The target is a UBC core domain-containing protein from the ciliate Stentor coeruleus, possibly just one domain of it.

Target sequence: MNNHIRRMMNEYNSYQKNRPDYIKVKPLNENLTEFYVILKVFAGTLFENGYFELKYDVGFDYPWRPPNVVFITPLYHPNISNDGIVHIDILKDQWSPALSLLPVLITLHSLLQYPYLSSPCNPEFQFHWQQNEDNCKRKAIEMCYLYAYSQPLEWDD

The starting design is a 67-residue minibinder: MEREIKLLEELAAILAKENYEEVAERLKEELGEDSPIYKAVKRLAGNPERAVRYLKNHIKNLKKFLQ

Here is the predicted structure of the unmutated complex.
Amino acid sequence: MNNHIRRMMNEYNSYQKNRPDYIKVKPLNENLTEFYVILKVFAGTLFENGYFELKYDVGFDYPWRPPNVVFITPLYHPNISNDGIVHIDILKDQWSPALSLLPVLITLHSLLQYPYLSSPCNPEFQFHWQQNEDNCKRKAIEMCYLYAYSQPLEWDD
Amino acid sequence: MEREIKLLEELAAILAKENYEEVAERLKEELGEDSPIYKAVKRLAGNPERAVRYLKNHIKNLKKFLQ
């Protein structure tokens, strides 16, 4: 059994035992190297009450390399590009093999709850934020309303 | 916005028959390659069932938005 597959089996089992009610993970293969994930954002934030889907994949060199994370649900976010790529340090140069499936997903959920508006990594967002902060917030809210799930496909387990 | 809803309903029916390439091309032609809907469906290329459910969700959101 390959090391990354054995590692992911352990991580998925830990997720199942500690599953938060705002995170749902669906494996796409028996090797547990590809997942769809749904994150529920709570009230009181720009992305409130939206359900966001992303794809989470690991390669053969996991956990020494970070997972690949791409958002499927369209959103306008300071730390996620328009092609769905997440620009945060723990998925890049601050990745640690000590991180795992659930901690990463909790971090991504927190990023949706509390975007890093003062430190955007999305160049398009950064440019428009400097022009008009309120317009950026309105666009983020409108895109959540239009494009996020109102209920997830698999939320009812 | 009613025209977009009609388009999306037609495309959801086509996609349910697993004609993904036709749906993707129609979305690109009608909405443009920068359209959030085209991009979302493109990201779901390997999973037509999820793509159909996504289109139905967006139709629901558009109808709610028009109220």

The target's site includes a helical stretch with Y145, L146 and Y147, the following loop from A148, loop residues I72, P74 and D83, and strands bearing K26, Y36, E53 and K55. The binder faces it with helices 3 and 4. All structures and changes in binding here are computed, and none has been confirmed by measurement. Each trial mutates the baseline, the best design so far.

## Trial 1: position 53

Binder R53, in helix 4, rests against target L153. Does R53->L raise binding?

Prediction: It doesn't; binding is about flat, and the baseline stays. Leucine finds no steady partner, and binder N57 loses its hydrogen bond to the target's S150 backbone. Neither lost contact seems essential here.

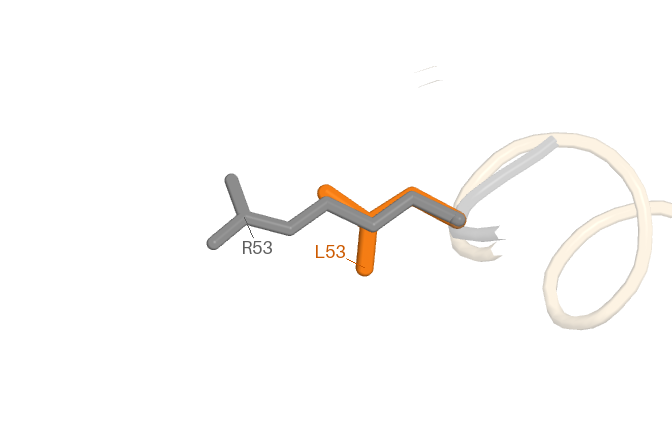
R53->L, with the old binder overlaid on the new pose, the old side chain gray and the new orange; target residues, blue elsewhere, are too distant to draw. In every panel, a dashed line is a polar contact in that particular model; a bond that most other predictions lack is treated as absent in the text.

## Trial 2: position 36

Binder P36, in helix 3, nestles against target P74, M143 and Y147. How does P36->K compare with the baseline?

Prediction: It probably underperforms by a wide margin and is dropped. No reliable bound arrangement emerges. A long, charged lysine likely fits poorly in the nonpolar spot that compact proline fills.

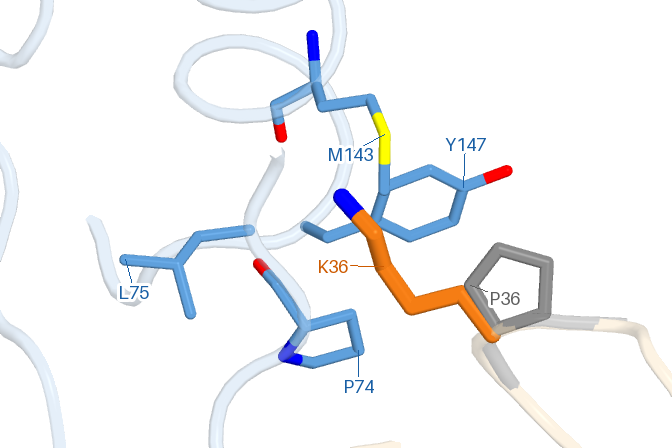
P36->K overlaid on the earlier pose, with target P74, L75, M143 and Y147.

## Trial 3: positions 61 and 64

In helix 4, binder N61 hydrogen-bonds to the target backbone at Y145, L146 and A148 and touches L146, while binder K64 lies against Y145. What is the effect of N61->T + K64->L on binding?

Prediction: Strongly negative, so the baseline stays. The complex cannot be modelled with confidence. Threonine may be unable to reproduce the bonds of asparagine's amide, though the leucine could also be responsible.

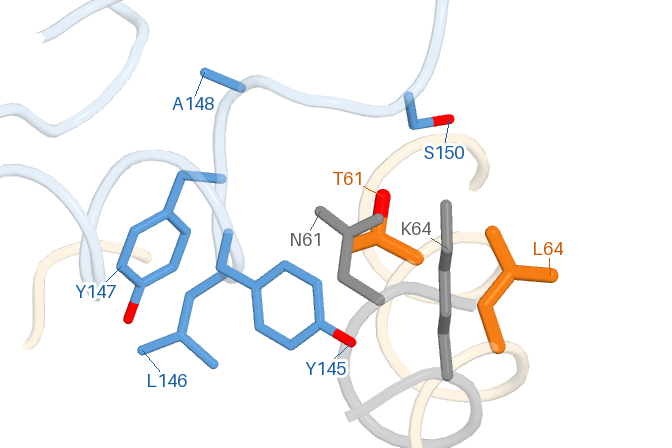
N61->T + K64->L, with target Y145, L146, Y147, A148 and S150.

## Trial 4: position 58

Binder H58, in helix 4, hydrogen-bonds to the target's L146 backbone and leans on Y147. Does H58->V outperform the baseline?

Prediction: Yes, and it becomes the baseline. Valine only grazes those target residues, while binder Y54 gains side-chain contact with Y147, and binder L44 and N47 ease away from target Y36. The smaller side chain may let Y54 settle against Y147.

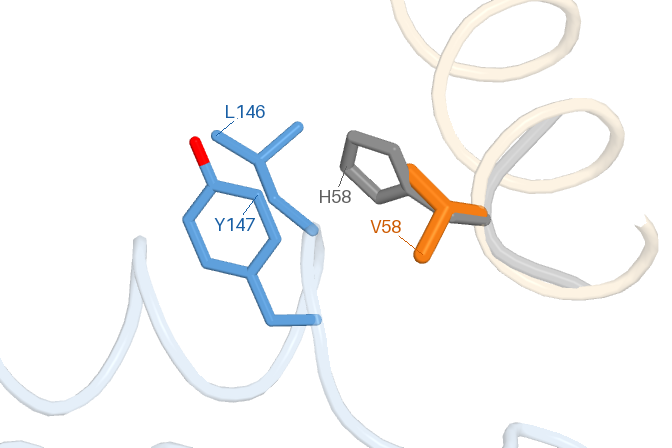
H58->V, with target L146 and Y147.

## Trial 5: positions 49 and 54

In helix 4, binder E49 has no regular target partner. Binder Y54 touches target P74, Y147 and Y149 and hydrogen-bonds to the Y147 backbone. Does E49->Q + Y54->A raise binding?

Prediction: It doesn't; it lowers it sharply, and the pair is discarded. The binder has no dependable placement. Removing a central aromatic ring is the likelier cause, although neither mutation is tried alone.

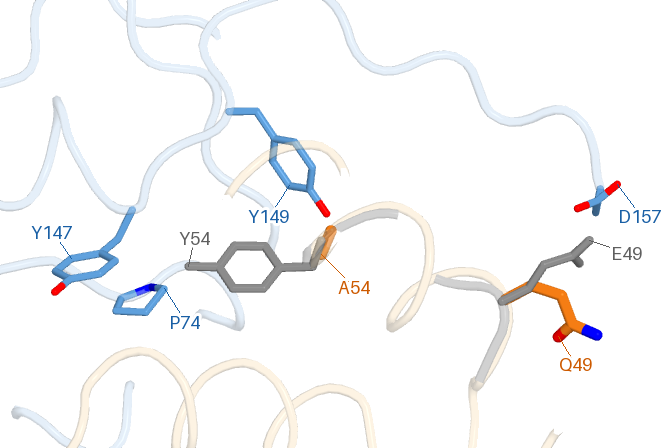
E49->Q + Y54->A overlaid on the earlier pose, with target P74, Y147, Y149 and D157.

## Trial 6: positions 47 and 61

Binder N47, in the loop between helices 3 and 4, just brushes target Y36. Binder N61 still bonds to the target backbone at Y145, L146 and A148. How does N47->A + N61->D compare with the baseline?

Prediction: It probably falls far short and is not kept. No trustworthy complex is found. Aspartate has asparagine's shape but cannot donate hydrogen bonds, and its charge would likely repel backbone carbonyls. The alanine's share is unknown.

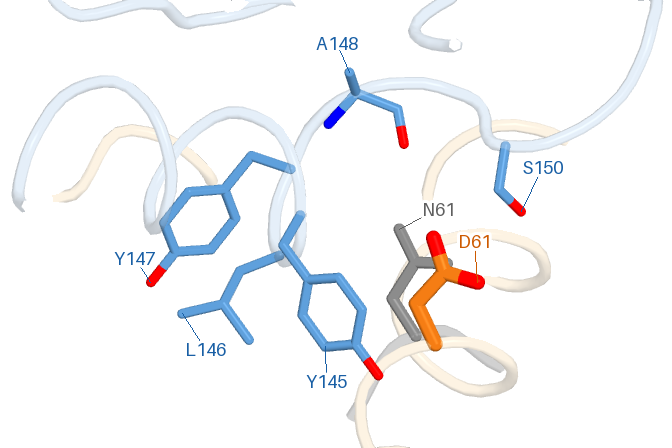
N61->D overlaid on the earlier pose, with target Y145, L146, Y147, A148 and S150.

## Trial 7: positions 49 and 61

Binder E49 remains without a partner, and binder N61 holds the same stretch of target backbone. What does E49->Y + N61->Y do to binding?

Prediction: The effect is strongly negative, leaving the baseline unchanged. The binder's placement is again uncertain. Threonine, aspartate and tyrosine all lack asparagine's amide, which suggests that this group matters, though each comes with a second mutation.

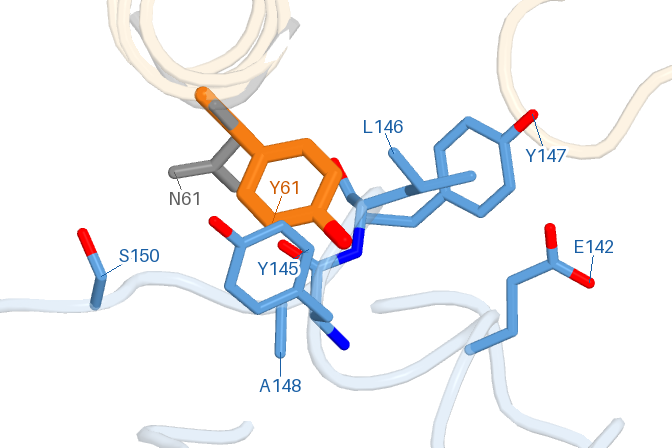
N61->Y overlaid on the earlier pose, with target E142, Y145, L146, Y147, A148 and S150.

## Trial 8: position 50

Binder R50, in helix 4, touches target Y36 and W155 and forms a salt bridge with target E53, but sits near the positive K26. Does R50->Y outperform the baseline?

Prediction: No, they perform alike, and the baseline stays. Tyrosine lies against target K26 and Y36. Binder L44 and N47 return to Y36, with N47 hydrogen-bonding to it. Added contact and relief from repulsion may just offset the lost salt bridge.

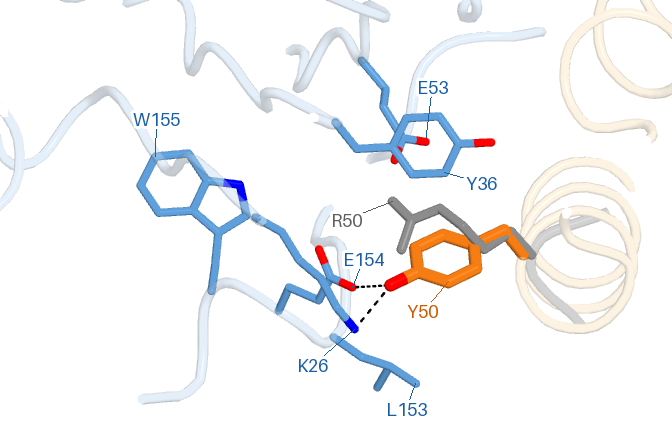
R50->Y, with target K26, Y36, E53, L153, E154 and W155.

## Trial 9: positions 37 and 54

Binder I37, in helix 3, touches target Y147. Binder Y54 meets P74, Y147 and Y149, and bonds to the Y147 backbone. Does I37->T + Y54->F raise binding?

Prediction: It does, and both mutations are carried forward. T37 hydrogen-bonds to target Y147 through its backbone and side chain, while F54 keeps a ring against P74 and Y147. Binder N57 now bonds to the Y147 backbone, and V58 closes on that residue. Binder K39 gains a salt bridge with target D83, although R43 releases the N82 backbone. The tyrosine hydroxyl appears dispensable, but the gain belongs to the pair.

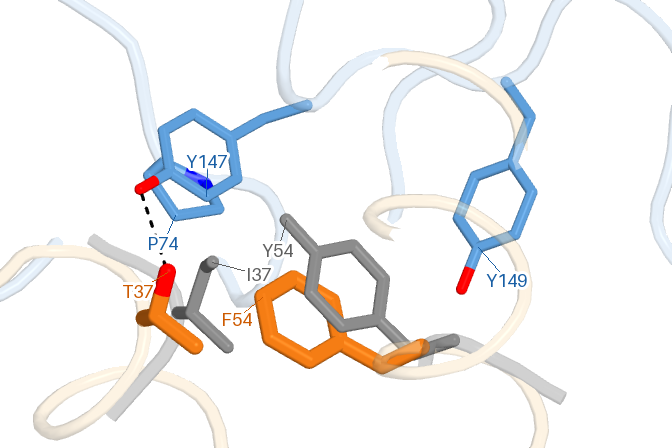
I37->T + Y54->F, with target P74, Y147 and Y149.

## Trial 10: positions 50 and 65

Binder R50 now touches target Y36 and stays near K26, without its salt bridge. Binder F65, in helix 4, covers target Y145 and L146. How does R50->Y + F65->M compare with the baseline?

Prediction: It probably outperforms it, and takes its place. Y50 lies against target L28 and Y36, and M65 only skims L146. Binder N47 gains a hydrogen bond to target K55, while N61 loses its bond to the Y145 backbone. With no salt bridge to sacrifice, tyrosine may now pay off, but it was neutral alone earlier and methionine may contribute.

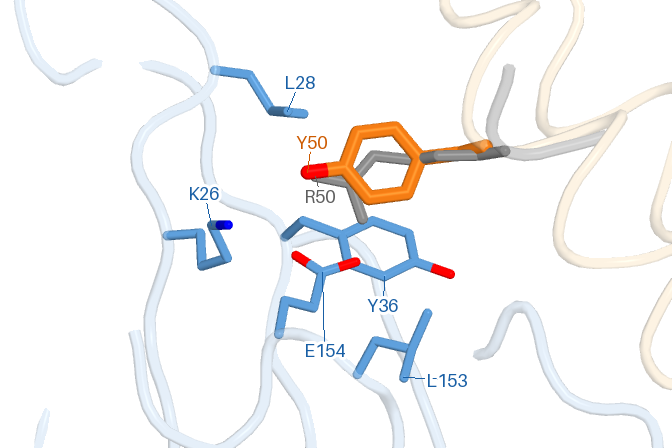
R50->Y, with target K26, L28, Y36, L153 and E154.

## Trial 11: positions 43 and 54

Binder R43, in helix 3, hydrogen-bonds to the target backbone at F71, I72 and D83 and touches V70 and D83. Binder F54 sits against P74 and Y147. What is the effect of R43->E + F54->W?

Prediction: Strongly negative, and neither is kept. Modelling yields no convincing complex. Glutamate cannot donate arginine's hydrogen bonds and brings negative charge toward target D83, while tryptophan may be too bulky. Either could explain the result.

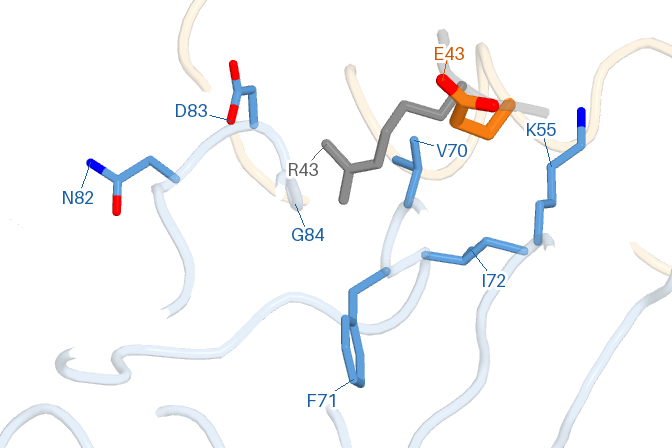
R43->E, with target K55, V70, F71, I72, N82, D83 and G84.

## Trial 12: positions 43 and 44

Binder R43 makes those same backbone bonds, and its neighbor L44 contacts target I72. Does R43->Q + L44->G outperform the baseline?

Prediction: No, it underperforms badly and is dropped. Q43 retains only the bond to the target's D83 backbone, and G44 leaves I72, scarcely reaching target Y36. Binder Y50 shifts from L28 toward target E53 and I72, and the links from binder K39 to D83 and N47 to K55 disappear. Glutamine probably lacks the reach, and glycine may also loosen the helix.

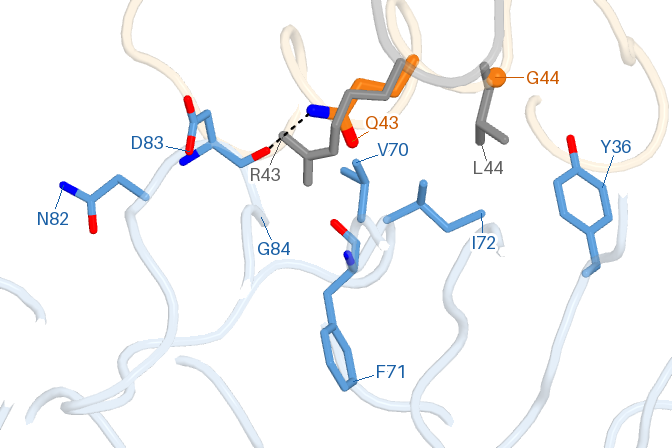
R43->Q + L44->G, with target Y36, V70, F71, I72, N82, D83 and G84.

## Trial 13: position 57

Binder N57, in helix 4, hydrogen-bonds to the target backbone at Y147 and A148 and touches Y149. Does N57->I raise binding?

Prediction: It doesn't; it lowers it, so asparagine stays. Isoleucine contacts target P152 instead. Binder N61 trades its A148 bond for one to S150, and K39 loses its salt bridge. A nonpolar contact apparently cannot replace the bonds to this exposed backbone.

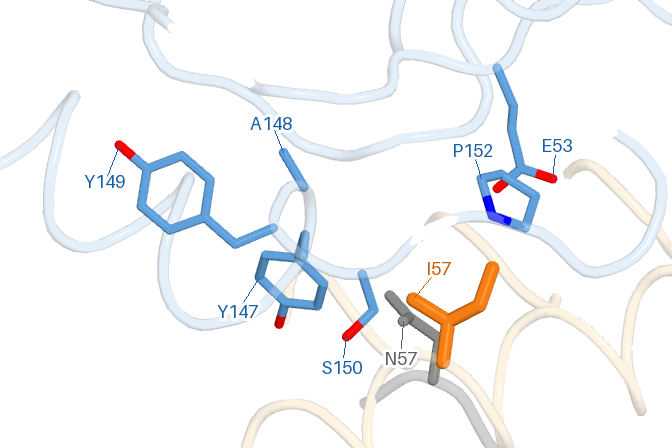
N57->I, with target E53, Y147, A148, Y149, S150 and P152.

## Trial 14: position 50

Binder Y50 rests against target L28 and Y36. How does Y50->E compare with the baseline?

Prediction: It probably does far worse and is set aside. Glutamate touches only L28. Binder K60 and N61 gain bonds to target Q151 and S150, respectively, but K39 loses D83, A40 loses P74 and N57 loses A148. Both arginine and tyrosine offer a flat group to target Y36. Glutamate loses that contact and may be repelled by target E53 and E154.

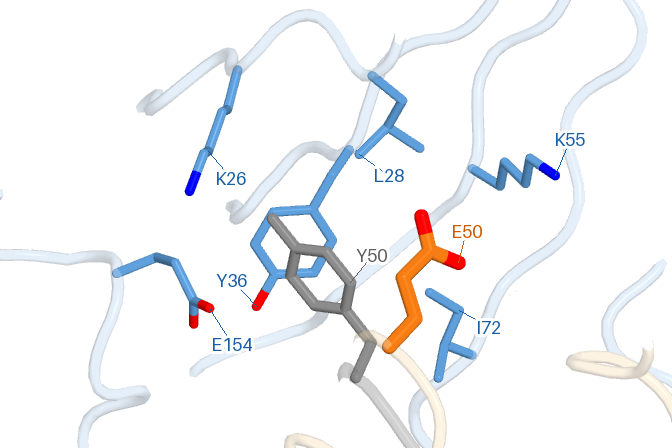
Y50->E, with target K26, L28, Y36, K55, I72 and E154.

## Trial 15: position 18

Binder E18 sits in a loop and makes no lasting contact with the target. What is the effect of E18->G?

Prediction: Positive. This variant becomes the baseline. Glycine has no steady target contact either, so the interface does not explain the gain. It might ease a turn in the binder's own fold.

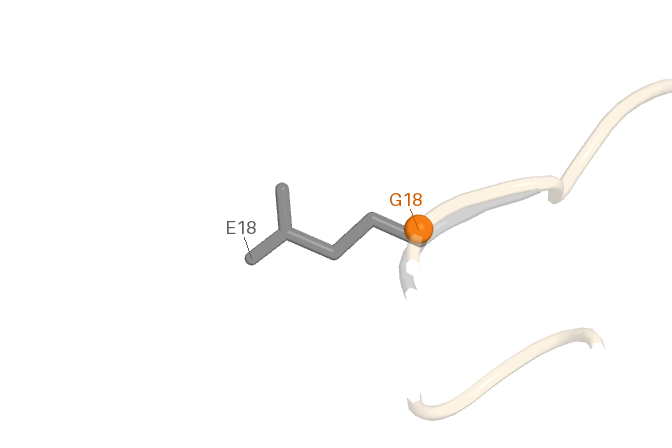
E18->G, with no target residue near enough to draw.

## Trial 16: positions 40 and 53

Binder A40, in helix 3, touches target P74, and binder R53 now forms a salt bridge with target E53. Does A40->M + R53->N outperform the baseline?

Prediction: No, it underperforms greatly, and the baseline stands. M40 reaches target I72 as well as P74, while N53 loses the salt bridge and only brushes Y149. Binder R43 lets go of the F71 and I72 backbone, and K39 loses D83. Methionine may crowd R43 out. Replacing R53 was harmless in trial 1, but it had no salt bridge then, so either mutation could matter.

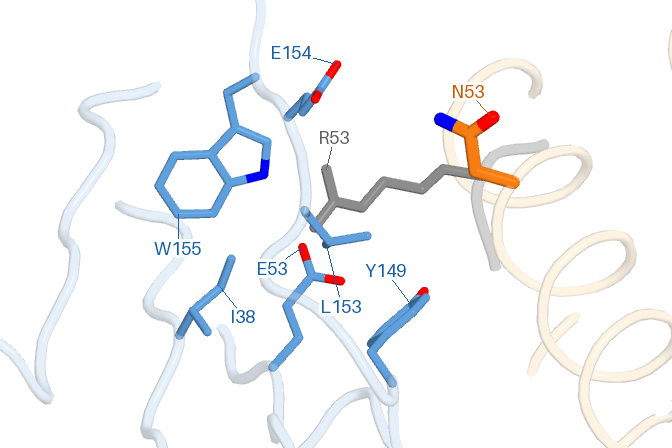
R53->N, with target I38, E53, Y149, L153, E154 and W155.

## The resulting design

The best design comes from trial 15 and carries E18->G + I37->T + R50->Y + Y54->F + H58->V + F65->M. It is predicted to bind far better than the start, with a confidently modelled interface.

Final sequence: MEREIKLLEELAAILAKGNYEEVAERLKEELGEDSPTYKAVKRLAGNPEYAVRFLKNVIKNLKKMLQ

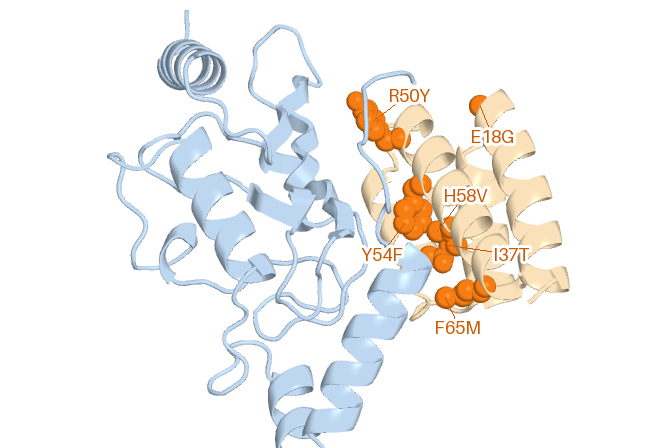
The whole final complex, with the target pale blue, the binder pale orange and side chains that differ from the start as orange spheres.

## What this target wants

The predictions favor a close nonpolar fit around target P74 and Y147: compact proline and alanine at binder positions 36 and 40, phenylalanine at 54 and valine at 58. Alongside them, binder T37 hydrogen-bonds to Y147 and L44 covers I72.

They also favor hydrogen-bond donors facing the target's exposed backbone, with binder R43 reaching F71, I72 and D83, and binder N57 and N61 reaching L146 through A148. At the edges, binder Y50 covers target L28 and Y36, L62 and M65 meet L146 and Y145, and K39 and R53 pair with target D83 and E53. Glycine at binder position 18 is favored for reasons the contacts leave open.

The clearest things to avoid at binder positions are lysine at 36, isoleucine at 57 and glutamate at 50, each predicted to weaken binding by itself. Paired mutations also argue, less firmly, against replacing R43 or N61, stripping the side chain from 44, enlarging 40, or making 54 much smaller or larger.